Minibinder variants against the molybdopterin synthase sulfur carrier subunit

The target is the bacterial molybdopterin synthase sulfur carrier subunit.

Target sequence: MASKTVSVRYFAALREQRGLSEESRQTVAETPAELYEELKAEFGFSLRRDQLRVATNSSYVEMNSPLKEGDVLTFIPPVAGG

Starting binder sequence: NNNSDELWKLFTHEQLKFVGRLLIKKLKKRLKEEGPSKEVEEAIKESKKLIKKIEKSEKARRELAKIGTKFIWN

Folding the sequences together gives this model.
């Protein structure tokens, strides 16, 4: 399995749960969805994938979009609940 | 005691600006792909005004979060 290096940015509750705002990470994940599930399992994030949105290159992308070497991903929790 | 209405408070001002810019970009793409919408055009205009006020106005931060929820999470 080929791994790739990506940067991950954490907003709001994810930043609080992870304990940092941004990190570089090697992963074999092929999509943001797969990456999030790895991170959720490792760090115990409480939010489900369907509650989040993800952005790369300052644009929202689909959770099932291809993850590429060098991507900077931002996982964005809901900004208002109700 | 309405925690869900205050989730935007967990975001820094810079994070809310980033979210606002992403929102505007997505709404502009919607107009291009789906055609004219007065509601979307007004949301873009209001979001641009609110972003300028994020540093100074809690109401602006809350209102931007409401727009984001409507178009991104609903």
């Amino acid at each position: 399995m080929a791994s790739k290096t990506v940067s991950v940015r954490y907003f709001a509750a994810l930043r609080e749960q992870r304990g940092l705002s941004e990190e570089s990470r090697q992963t074999v994940a092929e999509t943001p969805a797969e990456l999030y599930e790895e991170l959720k399992a490792e760090f115990g994030f409480s939010l489900r994938r369907d509650q989040l949105r993800v952005a790369t290159n300052s644009s929202y992308v689909e959770m099932n979009s291809p993850l590429k070497e060098g991507d900077v991903l931002t996982f964005i929790p809901p900004v208002a609940g109700g | 005691n309405n925690n869900s209405d205050e989730l935007w408070k967990l975001f820094t001002h810079e994070q809310l600006k980033f979210v606002g810019r992403l929102l505007i970009k997505k709404l502009k793409k919607r107009l291009k792909e789906e055609g004219p919408s007065k509601e979307v055009e007004e949301a873009i205009k209001e979001s641009k005004k609110l972003i300028k006020k994020i540093e100074k106005s809690e109401k602006a931060r809350r209102e931007l979060a409401k727009i984001g929820t409507k178009f991104i999470w609903n």

Every binding outcome here is computed from a predicted structure, and nothing is measured.

Round 1 makes the edits Q15I, L22R and K25D in the binder's first helix, and together they are predicted to diminish binding sharply. In the starting design, Q15 rests on target F11, L22 lies across target A55, S58, S59 and Y60, and K25 hydrogen bonds to target S59 and the S58 backbone. The variant cannot be placed reliably on the target. Pushing a charge into the leucine's site or losing the lysine's hydrogen bonds could be costly, but no single edit can be blamed.

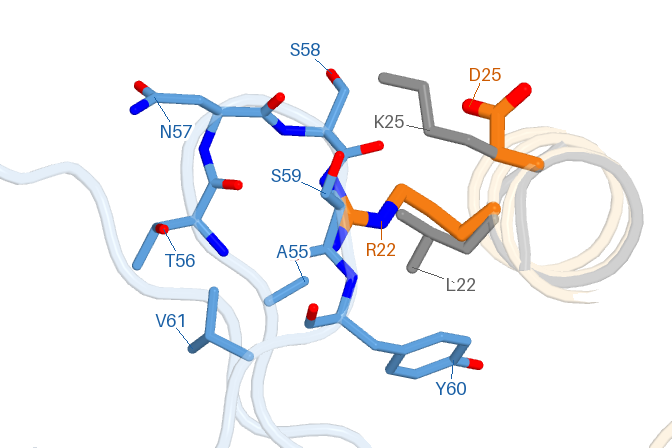
L22R and K25D laid onto the earlier design's pose near target A55, S58, S59 and Y60, with old side chains gray, new ones orange and target residues blue. The close-ups each come from a single predicted structure, whose polar contacts are dashed; only those that persist from model to model count as bonds in the text.

Round 2 tries S4F, L7V and I72W on the starting design, a set predicted to diminish binding. In the binder's N-terminal loop, position 4 loses its backbone hydrogen bond to target G81, while V7 touches G81 as well as the original partner, A80. In the third helix, W72 keeps the isoleucine's contacts with target R53 and Y60. Binder K25 also loses its bond to target S59, so the missing hydrogen bonds may outweigh the added packing.

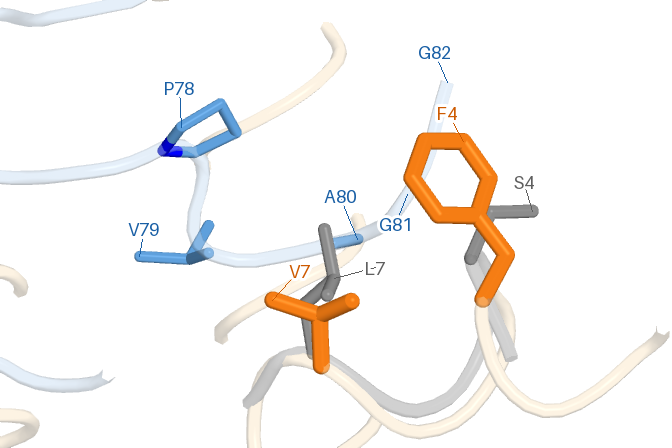
L7V and S4F beside target residues P78 through G82.

In round 3, T69I alone is predicted to diminish binding greatly. Binder T69, in the third helix, hydrogen bonds to the backbone of target A80, and with isoleucine there is no dependable model of the complex. Both side chains are beta-branched, so the likely cause is the lost hydroxyl or the extra bulk beside the target's C-terminal tail.

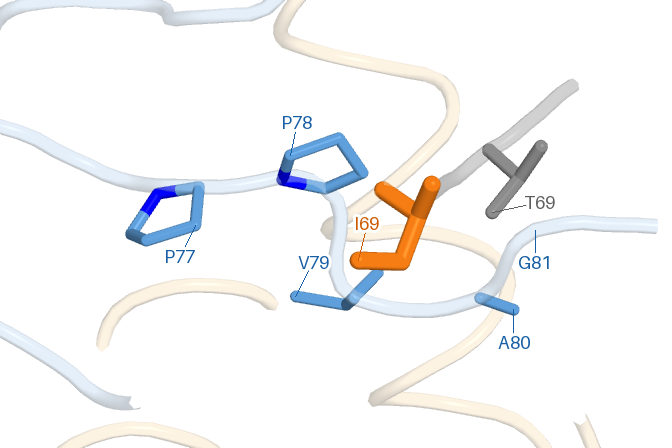
T69I laid onto the earlier design's pose, with target residues P77 through G81.

Round 4 makes the binder edit F11V, which is predicted to diminish binding by a wide margin. This loop phenylalanine nestles among target F11, A12, I76, P77, P78 and V79, whereas valine reaches only V79. The backbone hydrogen bonds from binder S4 and W8 to the target's tail also disappear, suggesting that the ring both fills a hydrophobic site and holds the loop in place.

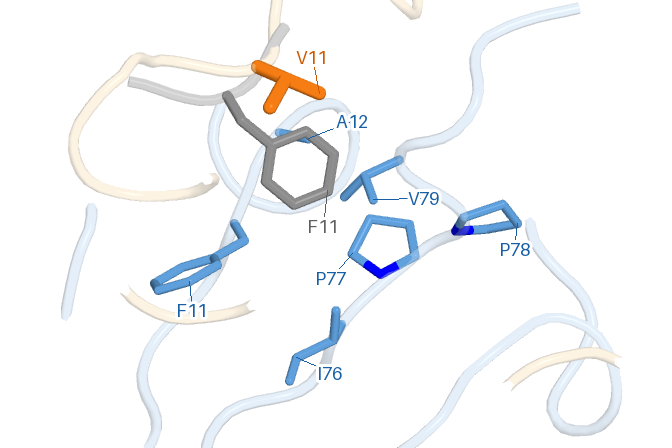
Binder F11V among target F11, A12 and I76 through V79.

With I72K in round 5, binding is predicted to diminish. Binder I72 lies against target R53 and Y60 and bonds to R53 through its backbone, but K72 keeps no lasting contact. The neighboring binder W73 also loses its hold on target Q51 and I76. A positive charge is plausibly unwelcome so close to an arginine.

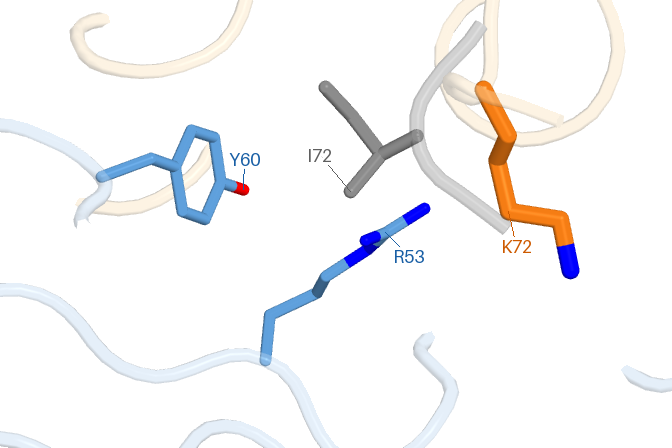
I72K next to target R53 and Y60.

Round 6 tests W73V, and the edit is predicted to diminish binding severely. The tryptophan, at the end of the binder's third helix, spreads over target R53 and I76 through V79 and hydrogen bonds to the Q51 backbone. The variant has no trustworthy bound arrangement. Valine offers neither the broad ring nor its NH donor, which probably explains the loss.

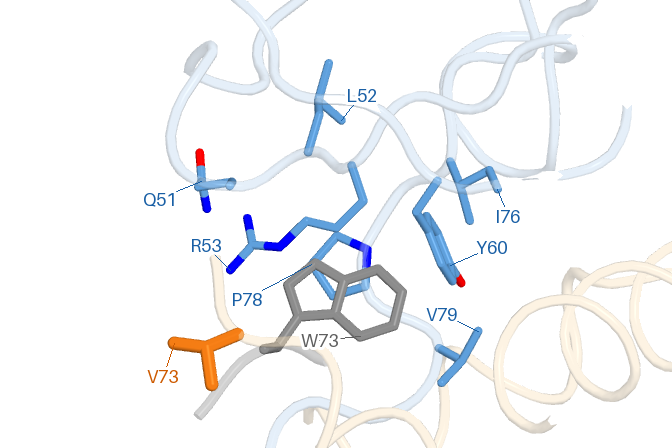
W73V laid onto the earlier design's pose, near target Q51, R53, I76, P78 and V79.

Round 7 combines S4A, D5H and A65L, which are predicted to diminish binding strongly. Binder position 4 gives up its backbone bond to target G81, and position 5 loses a glancing contact with the same residue. In the third helix, L65 still touches target V79 as alanine does, but binder F11 slips off target P78. This round alone cannot separate the three effects.

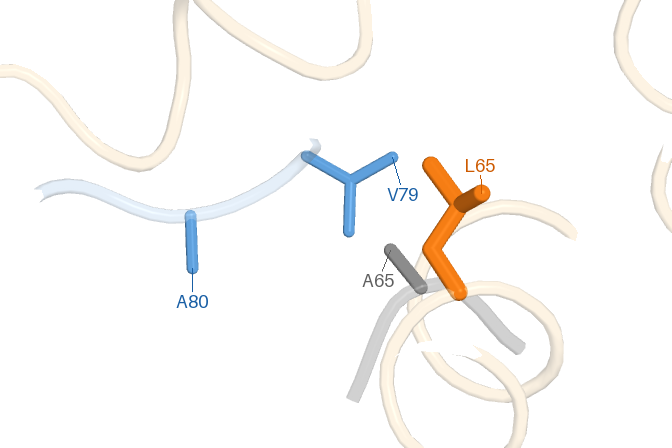
A65L beside target V79 and A80.

The edits in round 8 are L7F, L10F and L23V, and they are predicted to diminish binding. Binder F7 adds target G81 to the existing A80 contact, but F10 only grazes target A12 and R15, where leucine sits against A12. V23 loses a faint contact with target Y60, and binder V19 parts from target F11. The larger loop residues seem to bring no better fit overall, though each edit's share is unknown.

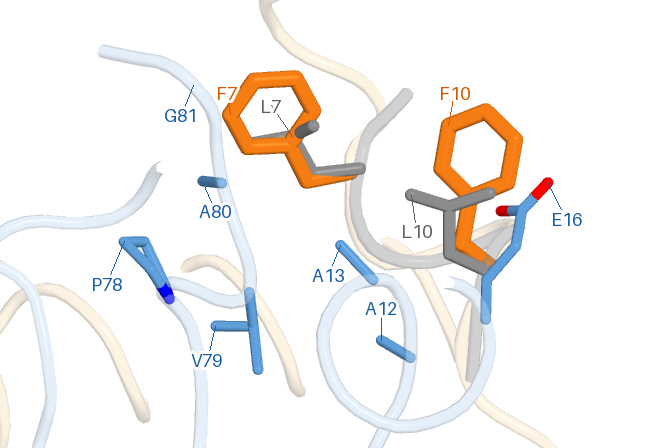
L7F and L10F with target A12, A13, E16 and P78 through G81.

Round 9 takes A65L by itself, and it is predicted to diminish binding steeply. The contact with target V79 survives, but binder F11 again loses target P78, while binder L22 and I72 lose target S58 and Y60 respectively. This edit could therefore account for round 7. A branched hydrocarbon here may nudge the target's tail out of its fit with the binder.

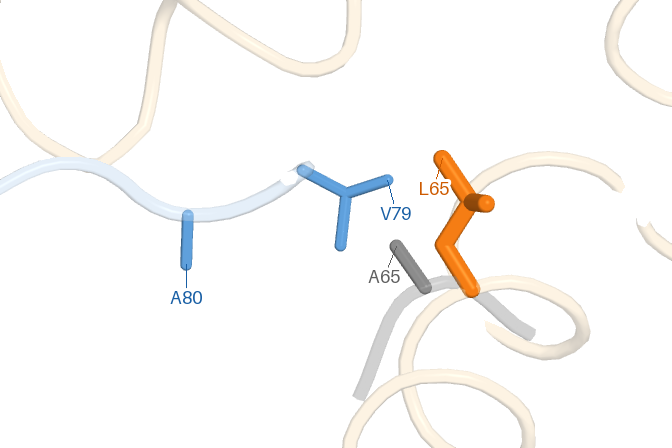
A65L as a single edit, with target V79 and A80.

In round 10, the binder edit F11M is predicted to diminish binding greatly. Methionine keeps target F11, A12 and V79 but misses I76, P77 and P78, and binder L7 comes away from target A80. Taken with the valine result, this suggests that hydrophobicity is not enough and that the site favors a broad, flat ring.

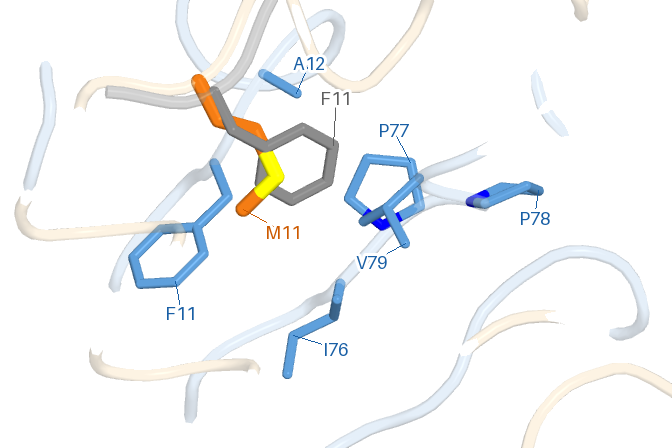
Binder F11M among target F11, A12 and I76 through V79.

Round 11 makes I72L, which is predicted to boost binding. L72 keeps the backbone hydrogen bond to target R53, although it no longer lies against R53 or Y60. The gains come elsewhere: binder W73 adds its own backbone bond to R53, and binder F18 reaches target A55 and I76, while binder V19 loses target F11. Leucine suits a helix better than isoleucine does and may let the surrounding residues settle. This variant becomes the best design so far, and I72L is carried forward.

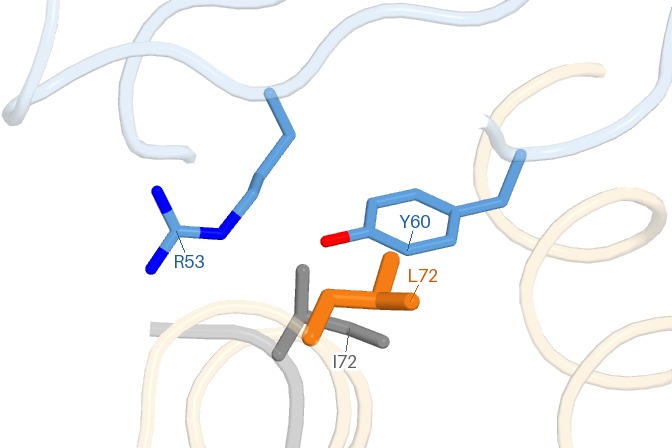
I72L next to target R53 and Y60.

Round 12 adds F11R, L22M and K26T, a combination predicted to diminish binding heavily relative to the best design so far. Binder R11 abandons the phenylalanine's hydrophobic site and only brushes target R15, a like charge. M22 keeps target A55 and Y60 and trades S59 for I76, while T26 scarcely reaches the lysine's partner, Y60. Earlier results at position 11 make F11R the leading suspect, although it is not isolated here.

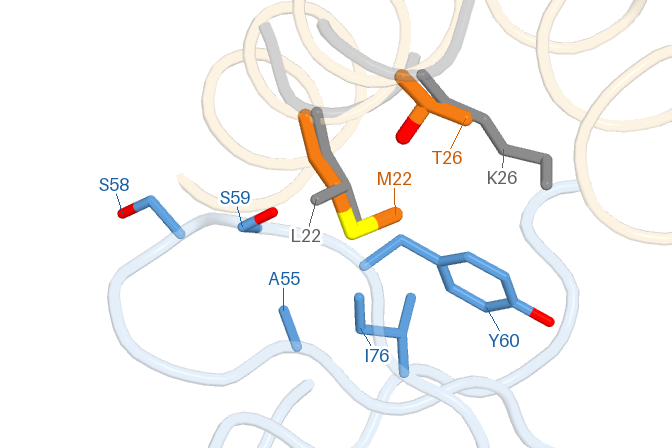
L22M and K26T near target A55, S58, S59, Y60 and I76.

S4Y, the edit in round 13, is predicted to diminish binding. Binder Y4 retains the backbone hydrogen bond with target G81 and also leans against that residue. Nothing is visibly lost, so the contacts do not explain this outcome.

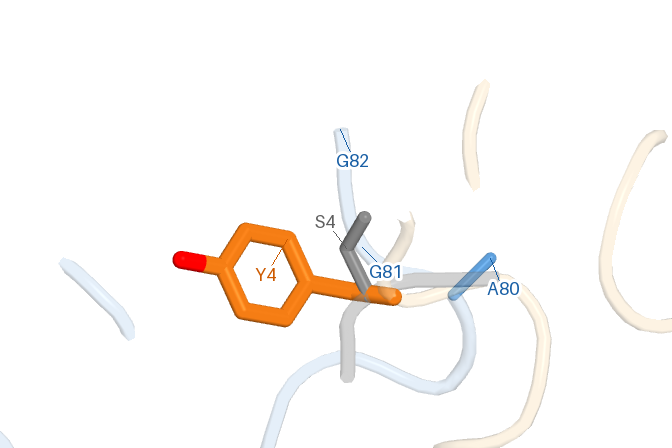
S4Y beside target A80, G81 and G82.

Round 14 makes Q15E, and it is predicted to boost binding greatly. Like glutamine, binder E15 rests on target F11, but it also forms a salt bridge with target R15 and a hydrogen bond to the A12 backbone. Binder L10 exchanges its contact with A12 for a backbone bond to R15, and binder F18 and V19 pick up target R9 and F11 respectively. With almost no change in shape, the carboxylate appears to supply the charge this spot favors. The best design so far now carries Q15E and I72L.

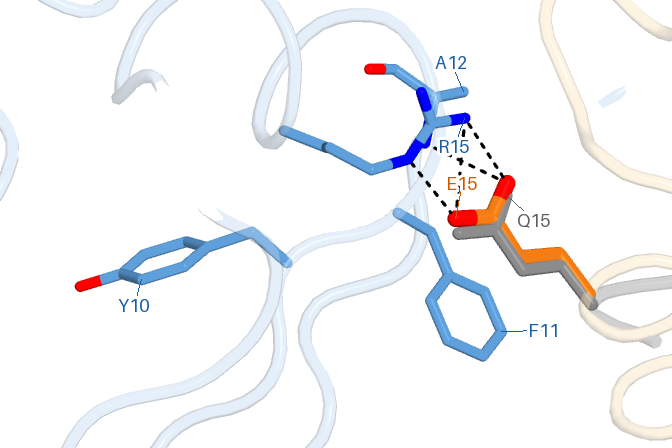
Q15E with target Y10, F11, A12 and R15.

Round 15 edits the same position with E15I, which is predicted to diminish binding sharply. No reliable complex emerges. Isoleucine can make neither the salt bridge to target R15 nor the hydrogen bond to target A12, which supports the idea that these polar links matter.

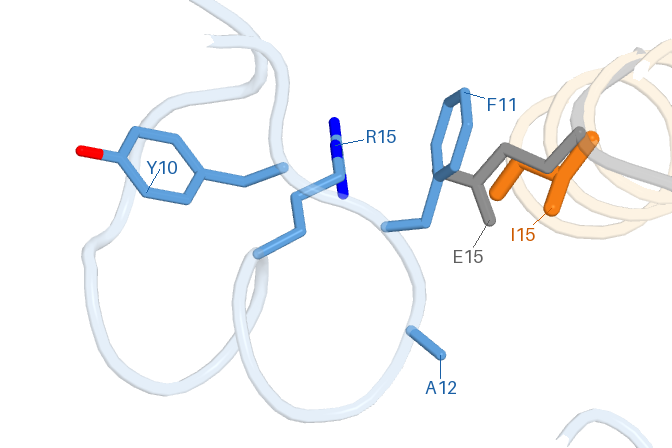
E15I with target Y10, F11, A12 and R15.

In round 16, L10H, A65R and G68A are together predicted to boost binding. Binder H10 keeps the backbone bond to target R15, lies against A12, A13 and E16, and hydrogen bonds to E16. Binder R65 still touches target V79 and adds hydrogen bonds to the backbone of V79 and G81, while A68 just reaches V79, where glycine has no stable contact. The binder loop rearranges: S4 and W8 lose their backbone bonds to the tail, L7 moves from target A80 to L47 and P78, and W8 picks up A80.

Arginine's acceptance at position 65 suggests that leucine's problem is not size alone, since a flexible side chain with a polar tip can bond to the tail's exposed backbone. The credit still belongs to the set, and all three edits join the best design so far.

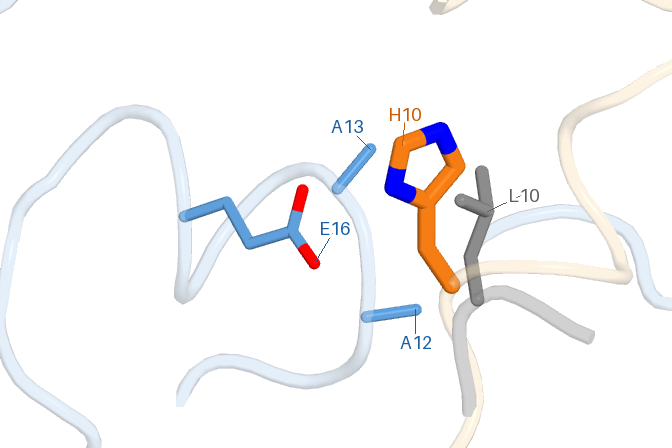
L10H beside target A12, A13 and E16.

Round 17 tries K26V, which is predicted to leave binding about the same. Valine touches target Y60 as lysine does, although binder W73 loses its backbone bond to target R53. The lysine's charge seems to matter little here. The best design so far keeps K26.

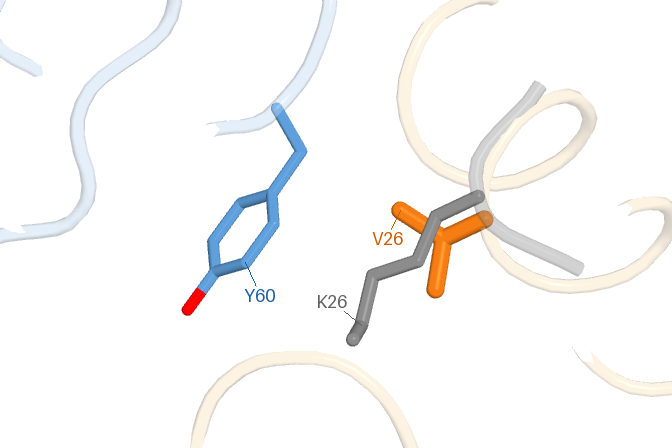
K26V next to target Y60.

Round 18 brings together W8L, E15L and F18W, and binding is predicted to diminish drastically. Before the edits, binder W8 covers target V79 through G82, E15 bonds to target A12 and R15, and F18 sits among target F11, A55, S58, T74 and I76. The variant's position on the target is too uncertain to read new contacts. Losing the glutamate is a likely contributor, given round 15, but the other two edits may add to the cost.

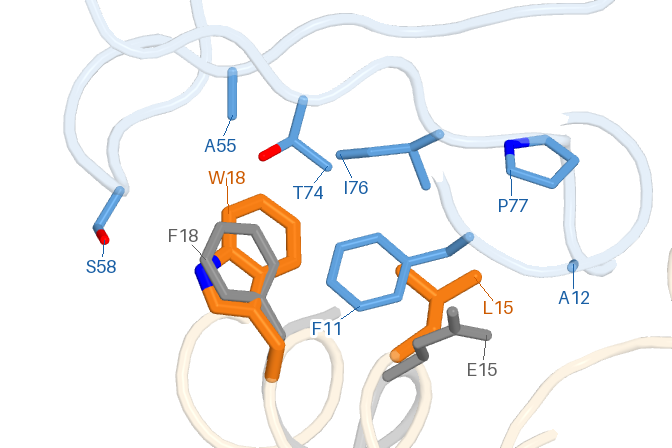
F18W and E15L near target F11, A12, A55, S58, T74 and I76.

The best design overall is the one from round 16. It carries L10H, Q15E, A65R, G68A and I72L, which together are predicted to boost binding greatly over the start, and its interface is modelled with confidence.

Final binder sequence: NNNSDELWKHFTHEELKFVGRLLIKKLKKRLKEEGPSKEVEEAIKESKKLIKKIEKSEKARRELRKIATKFLWN

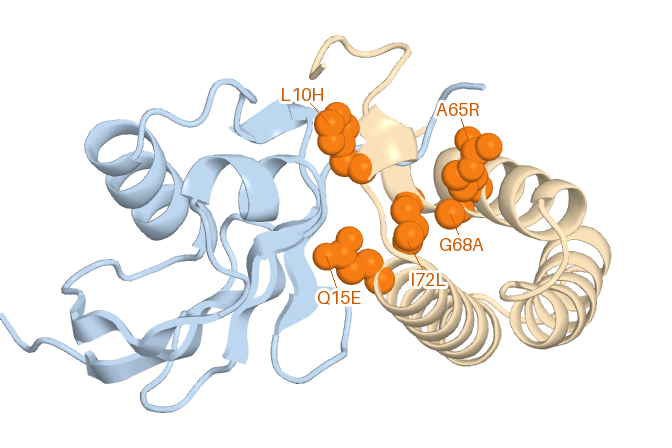
The whole final complex, with the target pale blue, the binder pale orange and the side chains that differ from the start as orange spheres.

The predictions favor a binder that holds the target's I76 to V79 stretch with two aromatic side chains, phenylalanine at binder position 11 and tryptophan at 73. They also favor glutamate at 15, facing target R15 and the A12 backbone, threonine at 69 beside target A80, and leucine at 72 near target R53. Binder F18 and L22 extend the hydrophobic contact toward target A55 and Y60, and W8 covers the tail, though none of these is tested alone. Histidine at 10, arginine at 65 and alanine at 68 are favored as a group, with the first two adding hydrogen bonds. Position 26 accepts either lysine or valine.

The same predictions argue against nonaromatic replacements at binder positions 11 and 73, aliphatic side chains at 15, isoleucine at 69, leucine at 65, lysine at 72 and tyrosine at 4. Against this target, they favor keeping the aromatic core intact and surrounding it with polar side chains matched to nearby charges and exposed backbone.